A binder to this site has a mixed chemical problem to solve. The surface is mostly helical, and its leucines and phenylalanines lie among asparagines, serines and charged side chains. Covering the greasy parts releases water favorably, but any polar group buried along the way needs a new partner to replace the water it loses.

The target is an Hpt domain-containing protein from Fundidesulfovibrio: MGMTDAREDLAEAIREHFISALGLGESAARSLVGTSRVALRRSMTALGEAMNQGDRASTAFWAHNVKGNLLNTGLMELAGLALAIERAAEDASARLPMDTLDRLARELSRFLA

The starting design is a 75-residue minibinder: MMEKLIKEFAKKIEKAIKRDEFWLLDLLLQMLKILEQLAEQSNGSEEDEERFKKLFDRFEKHIDEMIKEEEEMDQ

Co-folded model of the target and the binder:
Amino acid sequence: MGMTDAREDLAEAIREHFISALGLGESAARSLVGTSRVALRRSMTALGEAMNQGDRASTAFWAHNVKGNLLNTGLMELAGLALAIERAAEDASARLPMDTLDRLARELSRFLA
Amino acid sequence: MMEKLIKEFAKKIEKAIKRDEFWLLDLLLQMLKILEQLAEQSNGSEEDEERFKKLFDRFEKHIDEMIKEEEEMDQ
Repeated sequence: MGMTDAREDLAEAIREHFISALGLGESAARSLVGTSRVALRRSMTALGEAMNQGDRASTAFWAHNVKGNLLNTGLMELAGLALAIERAAEDASARLPMDTLDRLARELSRFLA
Repeated sequence: MMEKLIKEFAKKIEKAIKRDEFWLLDLLLQMLKILEQLAEQSNGSEEDEERFKKLFDRFEKHIDEMIKEEEEMDQ
């Protein structure tokens, strides 16, 4: 079930991921958390704009970017949501899944505020 | 030594740009900054070089794992 209802603060989870996975000290881990926040905020904004416009090529590009940034932070379940959006954008017969975008944005809202 | 490894790491950033792997770019840039700061704080001792090399290797392993996981997700 991943990192959902049991955790209140994604920033702490991401920081612990960087410390554990990379062996970083506290200051360097906090720096990477900040970098990740900026990157995710940028890519999520661009993804939402592309989806609202129905721009499938841009949606695939920014969903791919969001997915990669979430992988870098260890948020594997959320990366799966971004993958679903990417796959839908690449399938001309599929609807762009606005409900998946809404869930992804909700899960990230406190971290990206 | 440290300078050589920093130059090797910077080439990973160039490759990511050339291959449109932008999802890695922010992480690679921050990792490079961390490596540069560690090298700047170093006295050049064998202990400092070992600490730098250990971090460099962990960064490379992490990047390799992320690329592999991204490829597996796309299957």

The structures and binding effects described here, however reasonable they look, are all predictions and not measurements. Every mutation is in the binder, whose second and third helices face the target, and each mutant is built on and compared with the best design so far.

We begin with D26->L, H62->L and D74->E together. In the starting design, D26 forms a salt bridge with target R42 and rests against A39, H62 touches target L22, and D74 pairs with target K67 while lying near the like charge of E86. The mutant comes out far behind in the prediction. It has no reliable placement on the target, so its new contacts cannot be read. Losing the charge opposite R42 is one possible cause, but three simultaneous mutations leave the blame unassigned.

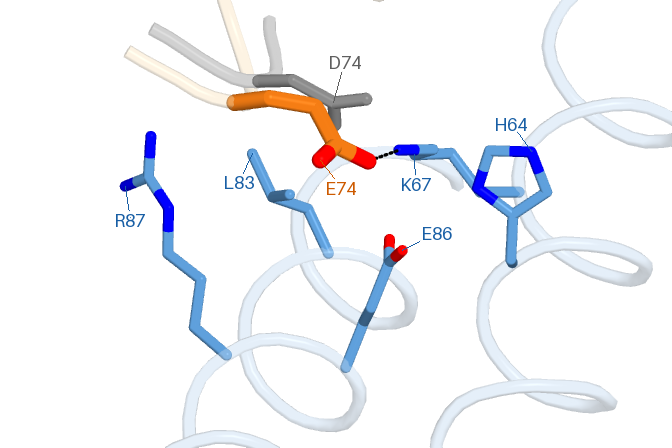
D74->E near target H64, K67, L83, E86 and R87, with the old side chain in gray, the new one in orange and target residues in blue. These views use one predicted model apiece and draw its polar contacts as dashes; some don't hold up in repeat predictions, and the text doesn't count them.

M2->I alters a position in the first helix that has no lasting contact with the target. Predicted affinity is essentially unchanged. Isoleucine makes no steady contact either, as is reasonable for an exchange of hydrophobic residues away from the interface.

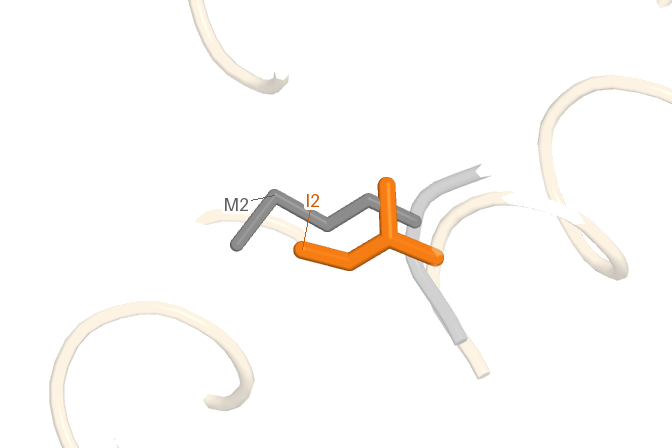
M2->I, with no target residue close enough to be drawn.

F59->Q replaces a ring in the third helix that lies against target L22 and L24. This is predicted to impair binding severely, and the model no longer settles on a trustworthy complex. Leucine side chains offer an amide no hydrogen bonds, so the likely lesson is that this patch needs a hydrophobic cover. The starting design remains the best so far.

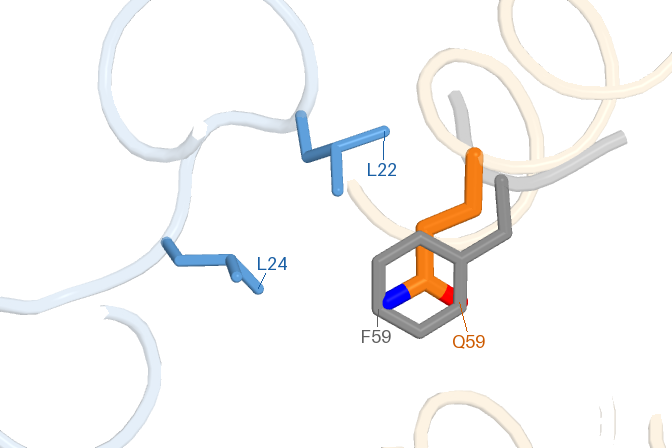
F59->Q beside target L22 and L24.

In the second helix, L27->Y changes a residue whose only partner is target N72. The mutant comes out ahead in the prediction and becomes the best design so far. Tyrosine keeps that contact, extends to target T35, S36 and N69, and hydrogen-bonds to S36 and N69. It probably suits this polar recess because the ring fills space while the hydroxyl satisfies groups that leucine cannot.

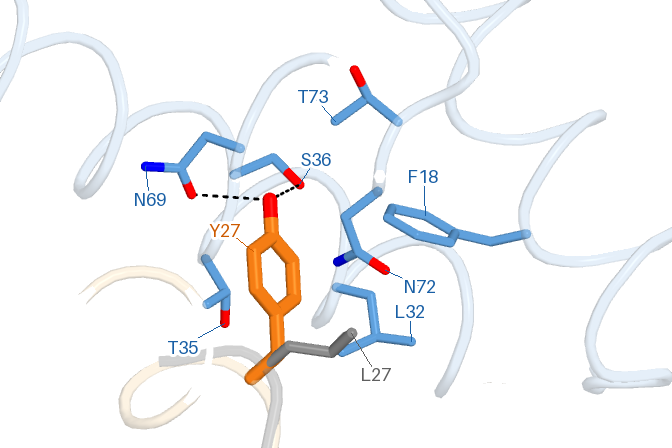
L27->Y among target F18, L32, T35, S36, N69, N72 and T73.

The next mutant combines E21->Q, F22->H and E70->N. With Y27 in place, binder E21 hydrogen-bonds to target H64, and binder F22 only grazes target F61 and N65. E70 also bonds to H64, touches target L71 and forms a salt bridge with K67. Predicted affinity rises, and all three mutations are carried forward.

Q21 has no steady target contact, H22 sits against target F61, and N70 hydrogen-bonds to K67 while still touching L71. Elsewhere, binder Q30 gains contact with target S31, and binder W23 loses contact with N72. No single mutation can take the credit, though the salt bridge from position 70 is evidently dispensable in this combination.

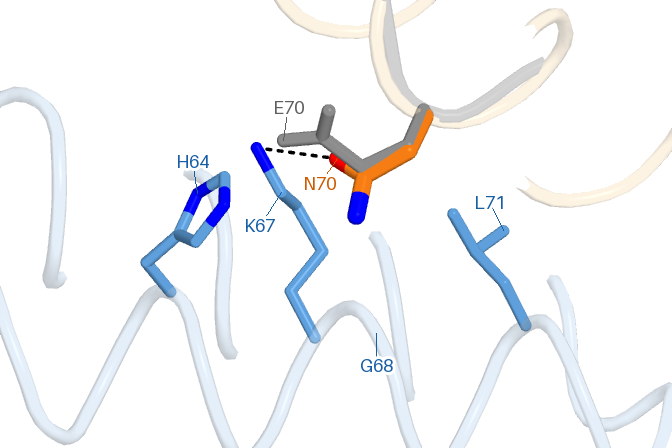
E70->N near target H64, K67, G68 and L71.

D74->I removes the acid that pairs with target K67 and lies close to target E86. The prediction is about level, so D74 stays. Isoleucine leans on target R87, and binder N70 gains hydrogen bonds to H64 and K67. Losing an attraction and a repulsion together may roughly cancel, or this salt bridge may simply be worth little.

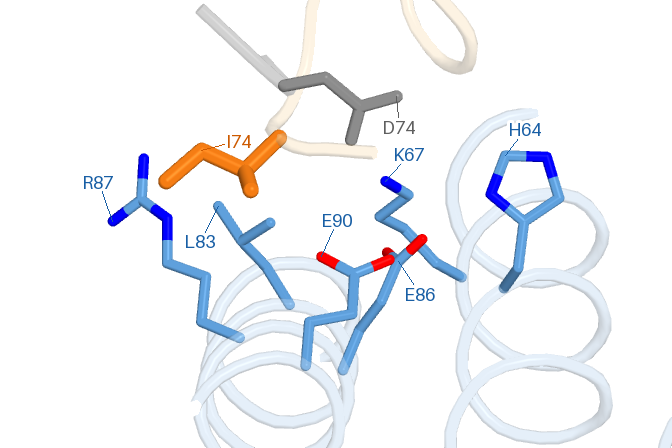
D74->I near target H64, K67, L83, E86, R87 and E90.

M31->L exchanges a side chain that only brushes target L22. It is expected neither to help nor to hurt, and is not kept. Leucine makes light contact with target L22 and L32, and binder W23 gains contact with N72. Binder Y27 now touches target F18, but loses T35 and S36, including the hydrogen bond to S36. These gains and losses appear to balance.

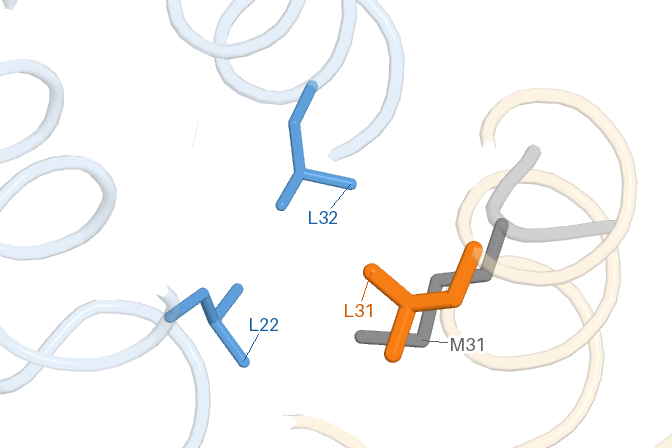
M31->L beside target L22 and L32.

Q30->F acts on a glutamine that hydrogen-bonds to target S31 and lies against S31, L32 and T35. Predicted affinity falls sharply, with no dependable binding geometry left. A nearby leucine might seem to invite a ring, but phenylalanine cannot replace the hydrogen bond and may be too bulky to fit against this target helix.

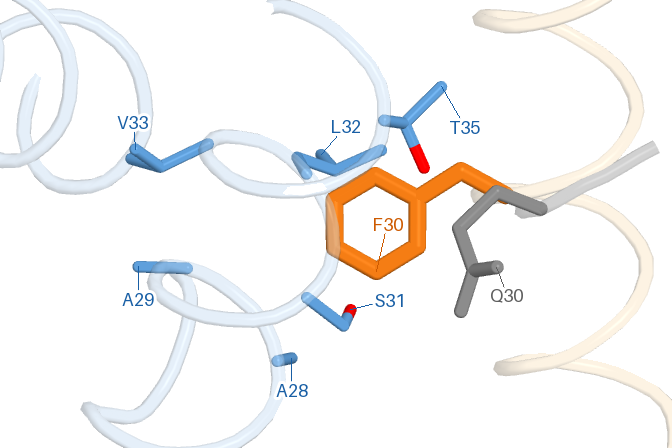
Q30->F, laid onto the earlier design's pose, with target A28, A29, S31, L32, V33 and T35.

Consider D26->I, R58->Y and M66->D together. D26 supplies the salt bridge to target R42, R58 lightly touches target L22 and G23, and M66 rests on target L71 and N72. The combination is expected to hurt a great deal, and the model cannot place it with confidence. It both removes the partner of R42 and puts a charge beside a leucine. Either could be costly, and the tyrosine's part is unknown.

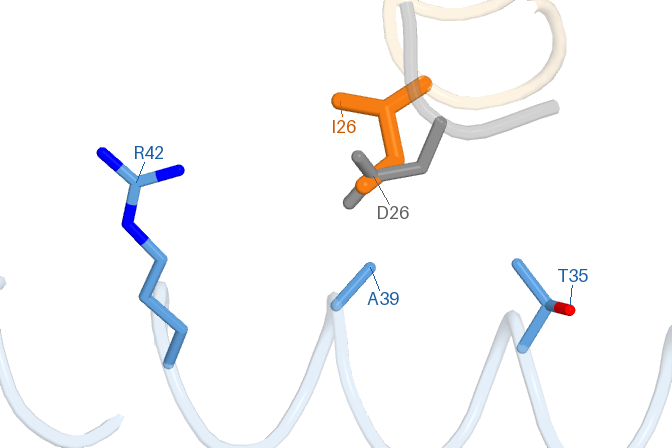
D26->I near target T35, A39 and R42.

Another mutant carries D26->E, Y27->E and R58->F. The old residues provide, respectively, the bridge to target R42, the ring that bonds to target S36 and N69, and a glancing contact with target L22 and G23. In the prediction it finishes far behind, and its position on the target is uncertain. Position 26 is still acidic, so keeping that charge is not enough. Replacing the tyrosine ring with a carboxylate, which is expensive to bury, is a plausible cause, although it is not isolated here.

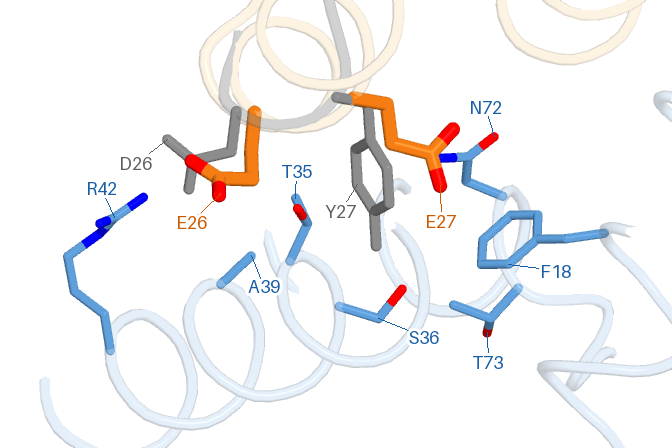
Y27->E and D26->E, laid onto the earlier design's pose, with target F18, T35, S36, A39, R42, N72 and T73.

D26->Q, Y27->G and L55->K change the same neighboring pair that faces target R42, S36 and N69, along with a leucine at the edge of target L22 and L24. These mutations are predicted to impair binding greatly, and no credible complex emerges. Each has a possible cost: glutamine lacks the charge, glycine empties the recess and tends to weaken helices, and lysine brings a charge toward a hydrophobic patch.

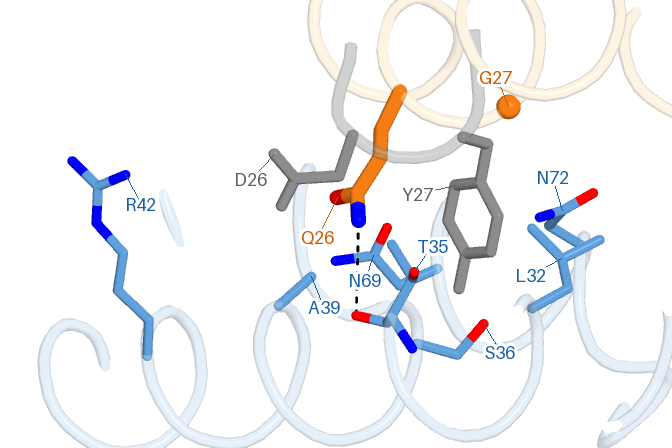
Y27->G and D26->Q near target L32, T35, S36, A39, R42, N69 and N72.

H62->F replaces a histidine that now touches target L22 and hydrogen-bonds to target N72. It is predicted to improve binding, and this mutant becomes the best design so far. Phenylalanine contacts target F18, A21, L22 and N72, while binder W23 gains a backbone hydrogen bond with N72. Broader coverage of the hydrophobic patch seems to outweigh the histidine's lost bond. Leucine here was part of a mutant that fared badly, but its companion mutations prevent us from concluding that only a ring will do.

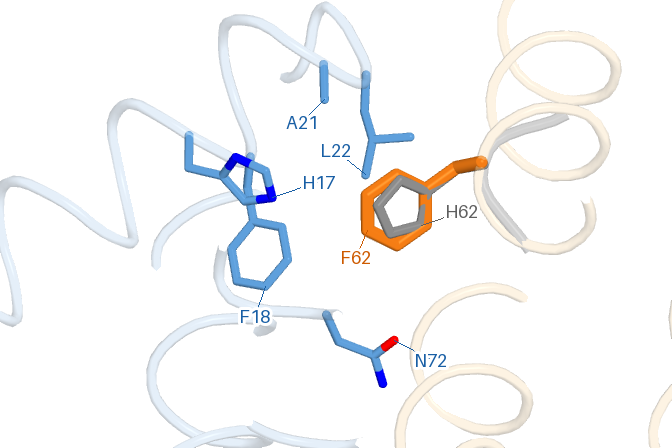
H62->F among target H17, F18, A21, L22 and N72.

Now take R58->M, M73->S and D74->K. R58 lies against target L22, M73 spreads across target K67, L71, A79 and L83, and D74 pairs with K67. Predicted affinity drops steeply, and the modelled arrangement is too uncertain to inspect. Serine is too small to cover the methionine's patch, and the new lysine would face the positive K67 and R87. Both are reasonable suspects, with neither tested alone.

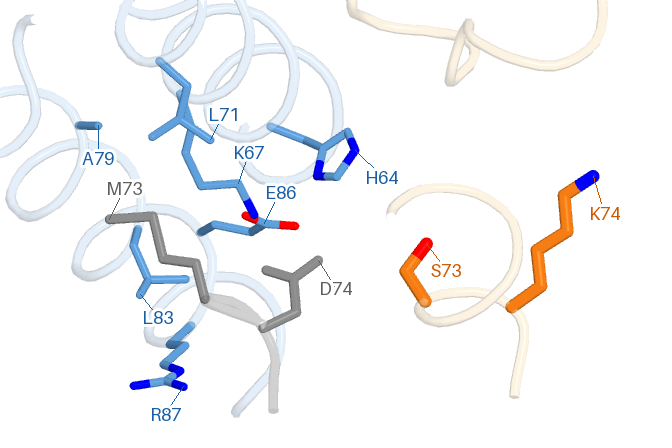
M73->S and D74->K, laid onto the earlier design's pose, with target H64, K67, L71, A79, L83, E86 and R87.

On its own, D74->S takes away the charge lying between target K67 and E86. The prediction shows no real difference, and the design keeps D74. Serine hydrogen-bonds to K67 in place of the salt bridge. Since both a small polar residue and the hydrophobic isoleucine are tolerated, the aspartate probably contributes little overall.

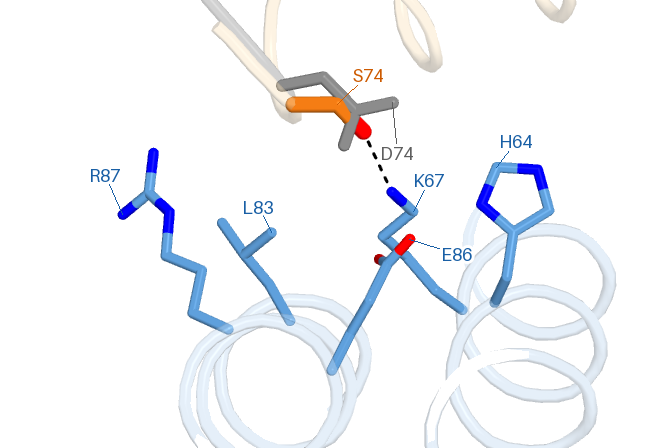
D74->S near target H64, K67, L83, E86 and R87.

Y27->E returns in the company of R58->L and E69->R. Y27 occupies the recess at target T35, S36, N69 and N72, R58 touches target L22, and binder E69 skims target L71 and M76. This set is expected to hurt badly, and yields no convincing placement. Both mutants with glutamate at 27 fare poorly, which fits a need for the ring. Both also change R58, however, so the evidence remains indirect.

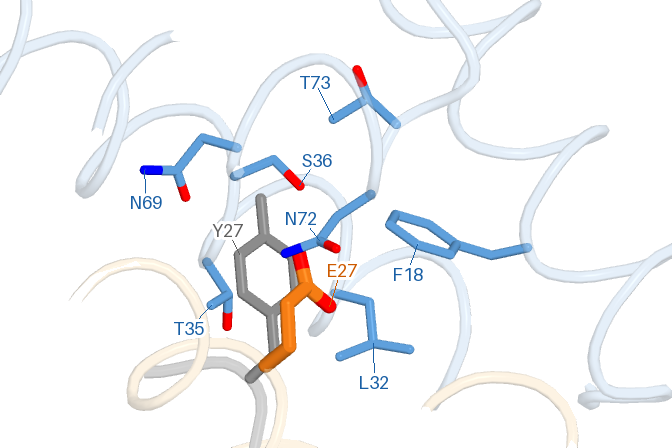
Y27->E, laid onto the earlier design's pose, with target F18, L32, T35, S36, N69, N72 and T73.

H22->Y, M73->F and Q75->M come together. Binder H22 touches target F61, M73 covers target K67, L71, A79 and L83, and Q75 just reaches target R87. The mutant comes out far behind in the prediction. Yet Y22 still touches F61, and F73 keeps the methionine's partners while adding target M76 and G80. M75 has no steady contact. These contacts do not explain the loss, a reminder that touching more of the target need not mean fitting it better.

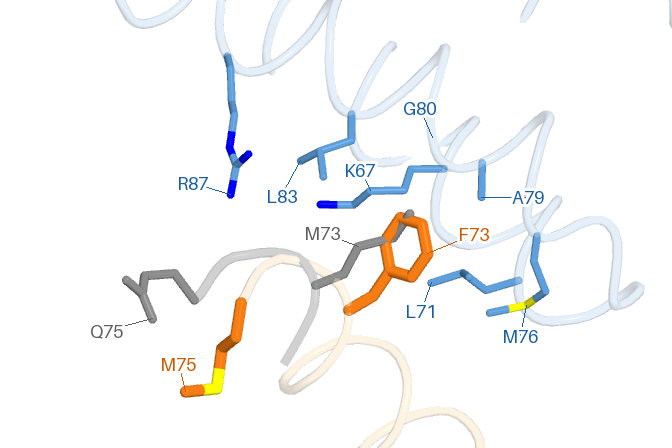
M73->F and Q75->M near target K67, L71, M76, A79, G80, L83 and R87.

Y27->S alone changes the residue that lies against target T35, S36 and N72 and bonds to S36 and N69. Predicted affinity falls a long way. The binder adopts a different pose, in which serine hydrogen-bonds to target N65 and N69. A hydroxyl by itself is therefore a poor substitute, and tyrosine's bulk and reach probably help hold the binder in position.

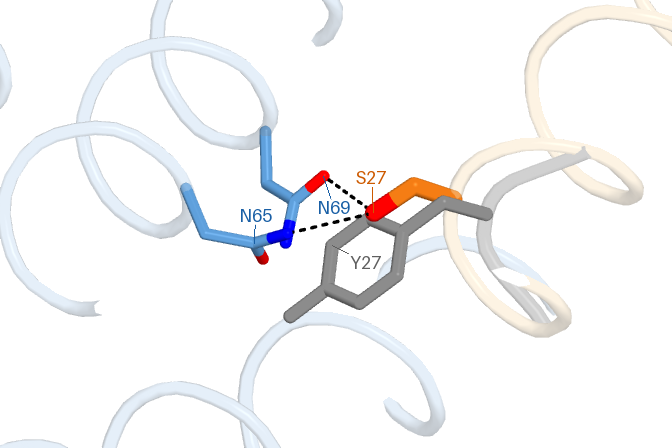
Y27->S, with the old binder laid onto the new pose, near target N65 and N69.

M66->Q changes a methionine that at this stage rests on target N72. The two designs come out about even in the prediction, so M66 is retained. Glutamine preserves the contact and adds a hydrogen bond to the backbone of N72. That bond may do no more than repay the cost of removing water from the amide.

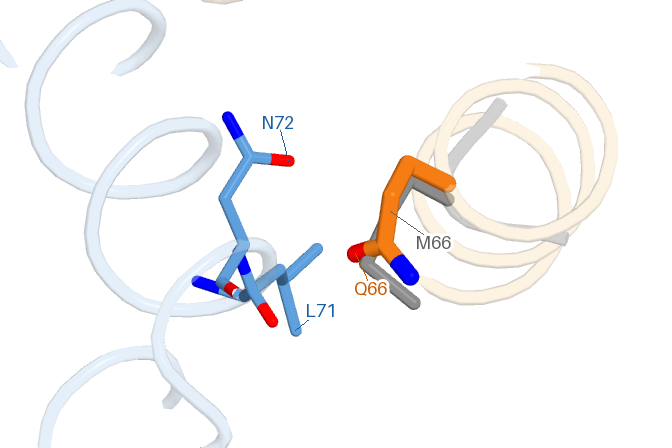
M66->Q beside target L71 and N72.

The best design overall is the one reached with H62->F, which also carries L27->Y, E21->Q, F22->H and E70->N. It comes out far ahead of the starting design in the prediction, and its interface is modelled with confidence.

Its sequence is: MMEKLIKEFAKKIEKAIKRDQHWLLDYLLQMLKILEQLAEQSNGSEEDEERFKKLFDRFEKFIDEMIKENEEMDQ

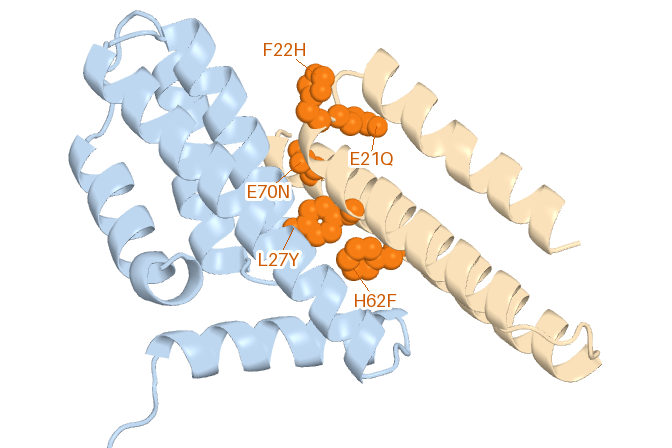
The whole final complex, with the target in pale blue, the binder in pale orange and the side chains that differ from the start as orange spheres.

The predictions favor a binder that covers the hydrophobic patch at target F18, A21, L22 and L24 with large nonpolar side chains, here phenylalanines at 59 and 62. In the neighboring polar recess they favor tyrosine at 27, long enough to reach target S36 and N69, and glutamine at 30 to bond with target S31. Single mutations support each of these choices.

The case is less direct for an aspartate at 26 opposite target R42 and a methionine at 73 across target L71, A79 and L83. Every mutant that alters them is predicted to bind much worse, but each has other mutations too, as is also true of R58. Binder W23 lies against target N65, G68 and N72 and is never varied, while H22 and N70 are favored only as part of a group with Q21. There is more freedom at 74, which accepts serine or isoleucine, at 31, which accepts leucine, and at 66, which accepts glutamine.

The changes the predictions most clearly disfavor are a polar amide at 59, a bulky nonpolar ring at 30 and a small side chain at 27. An acid at 27 is also suspect.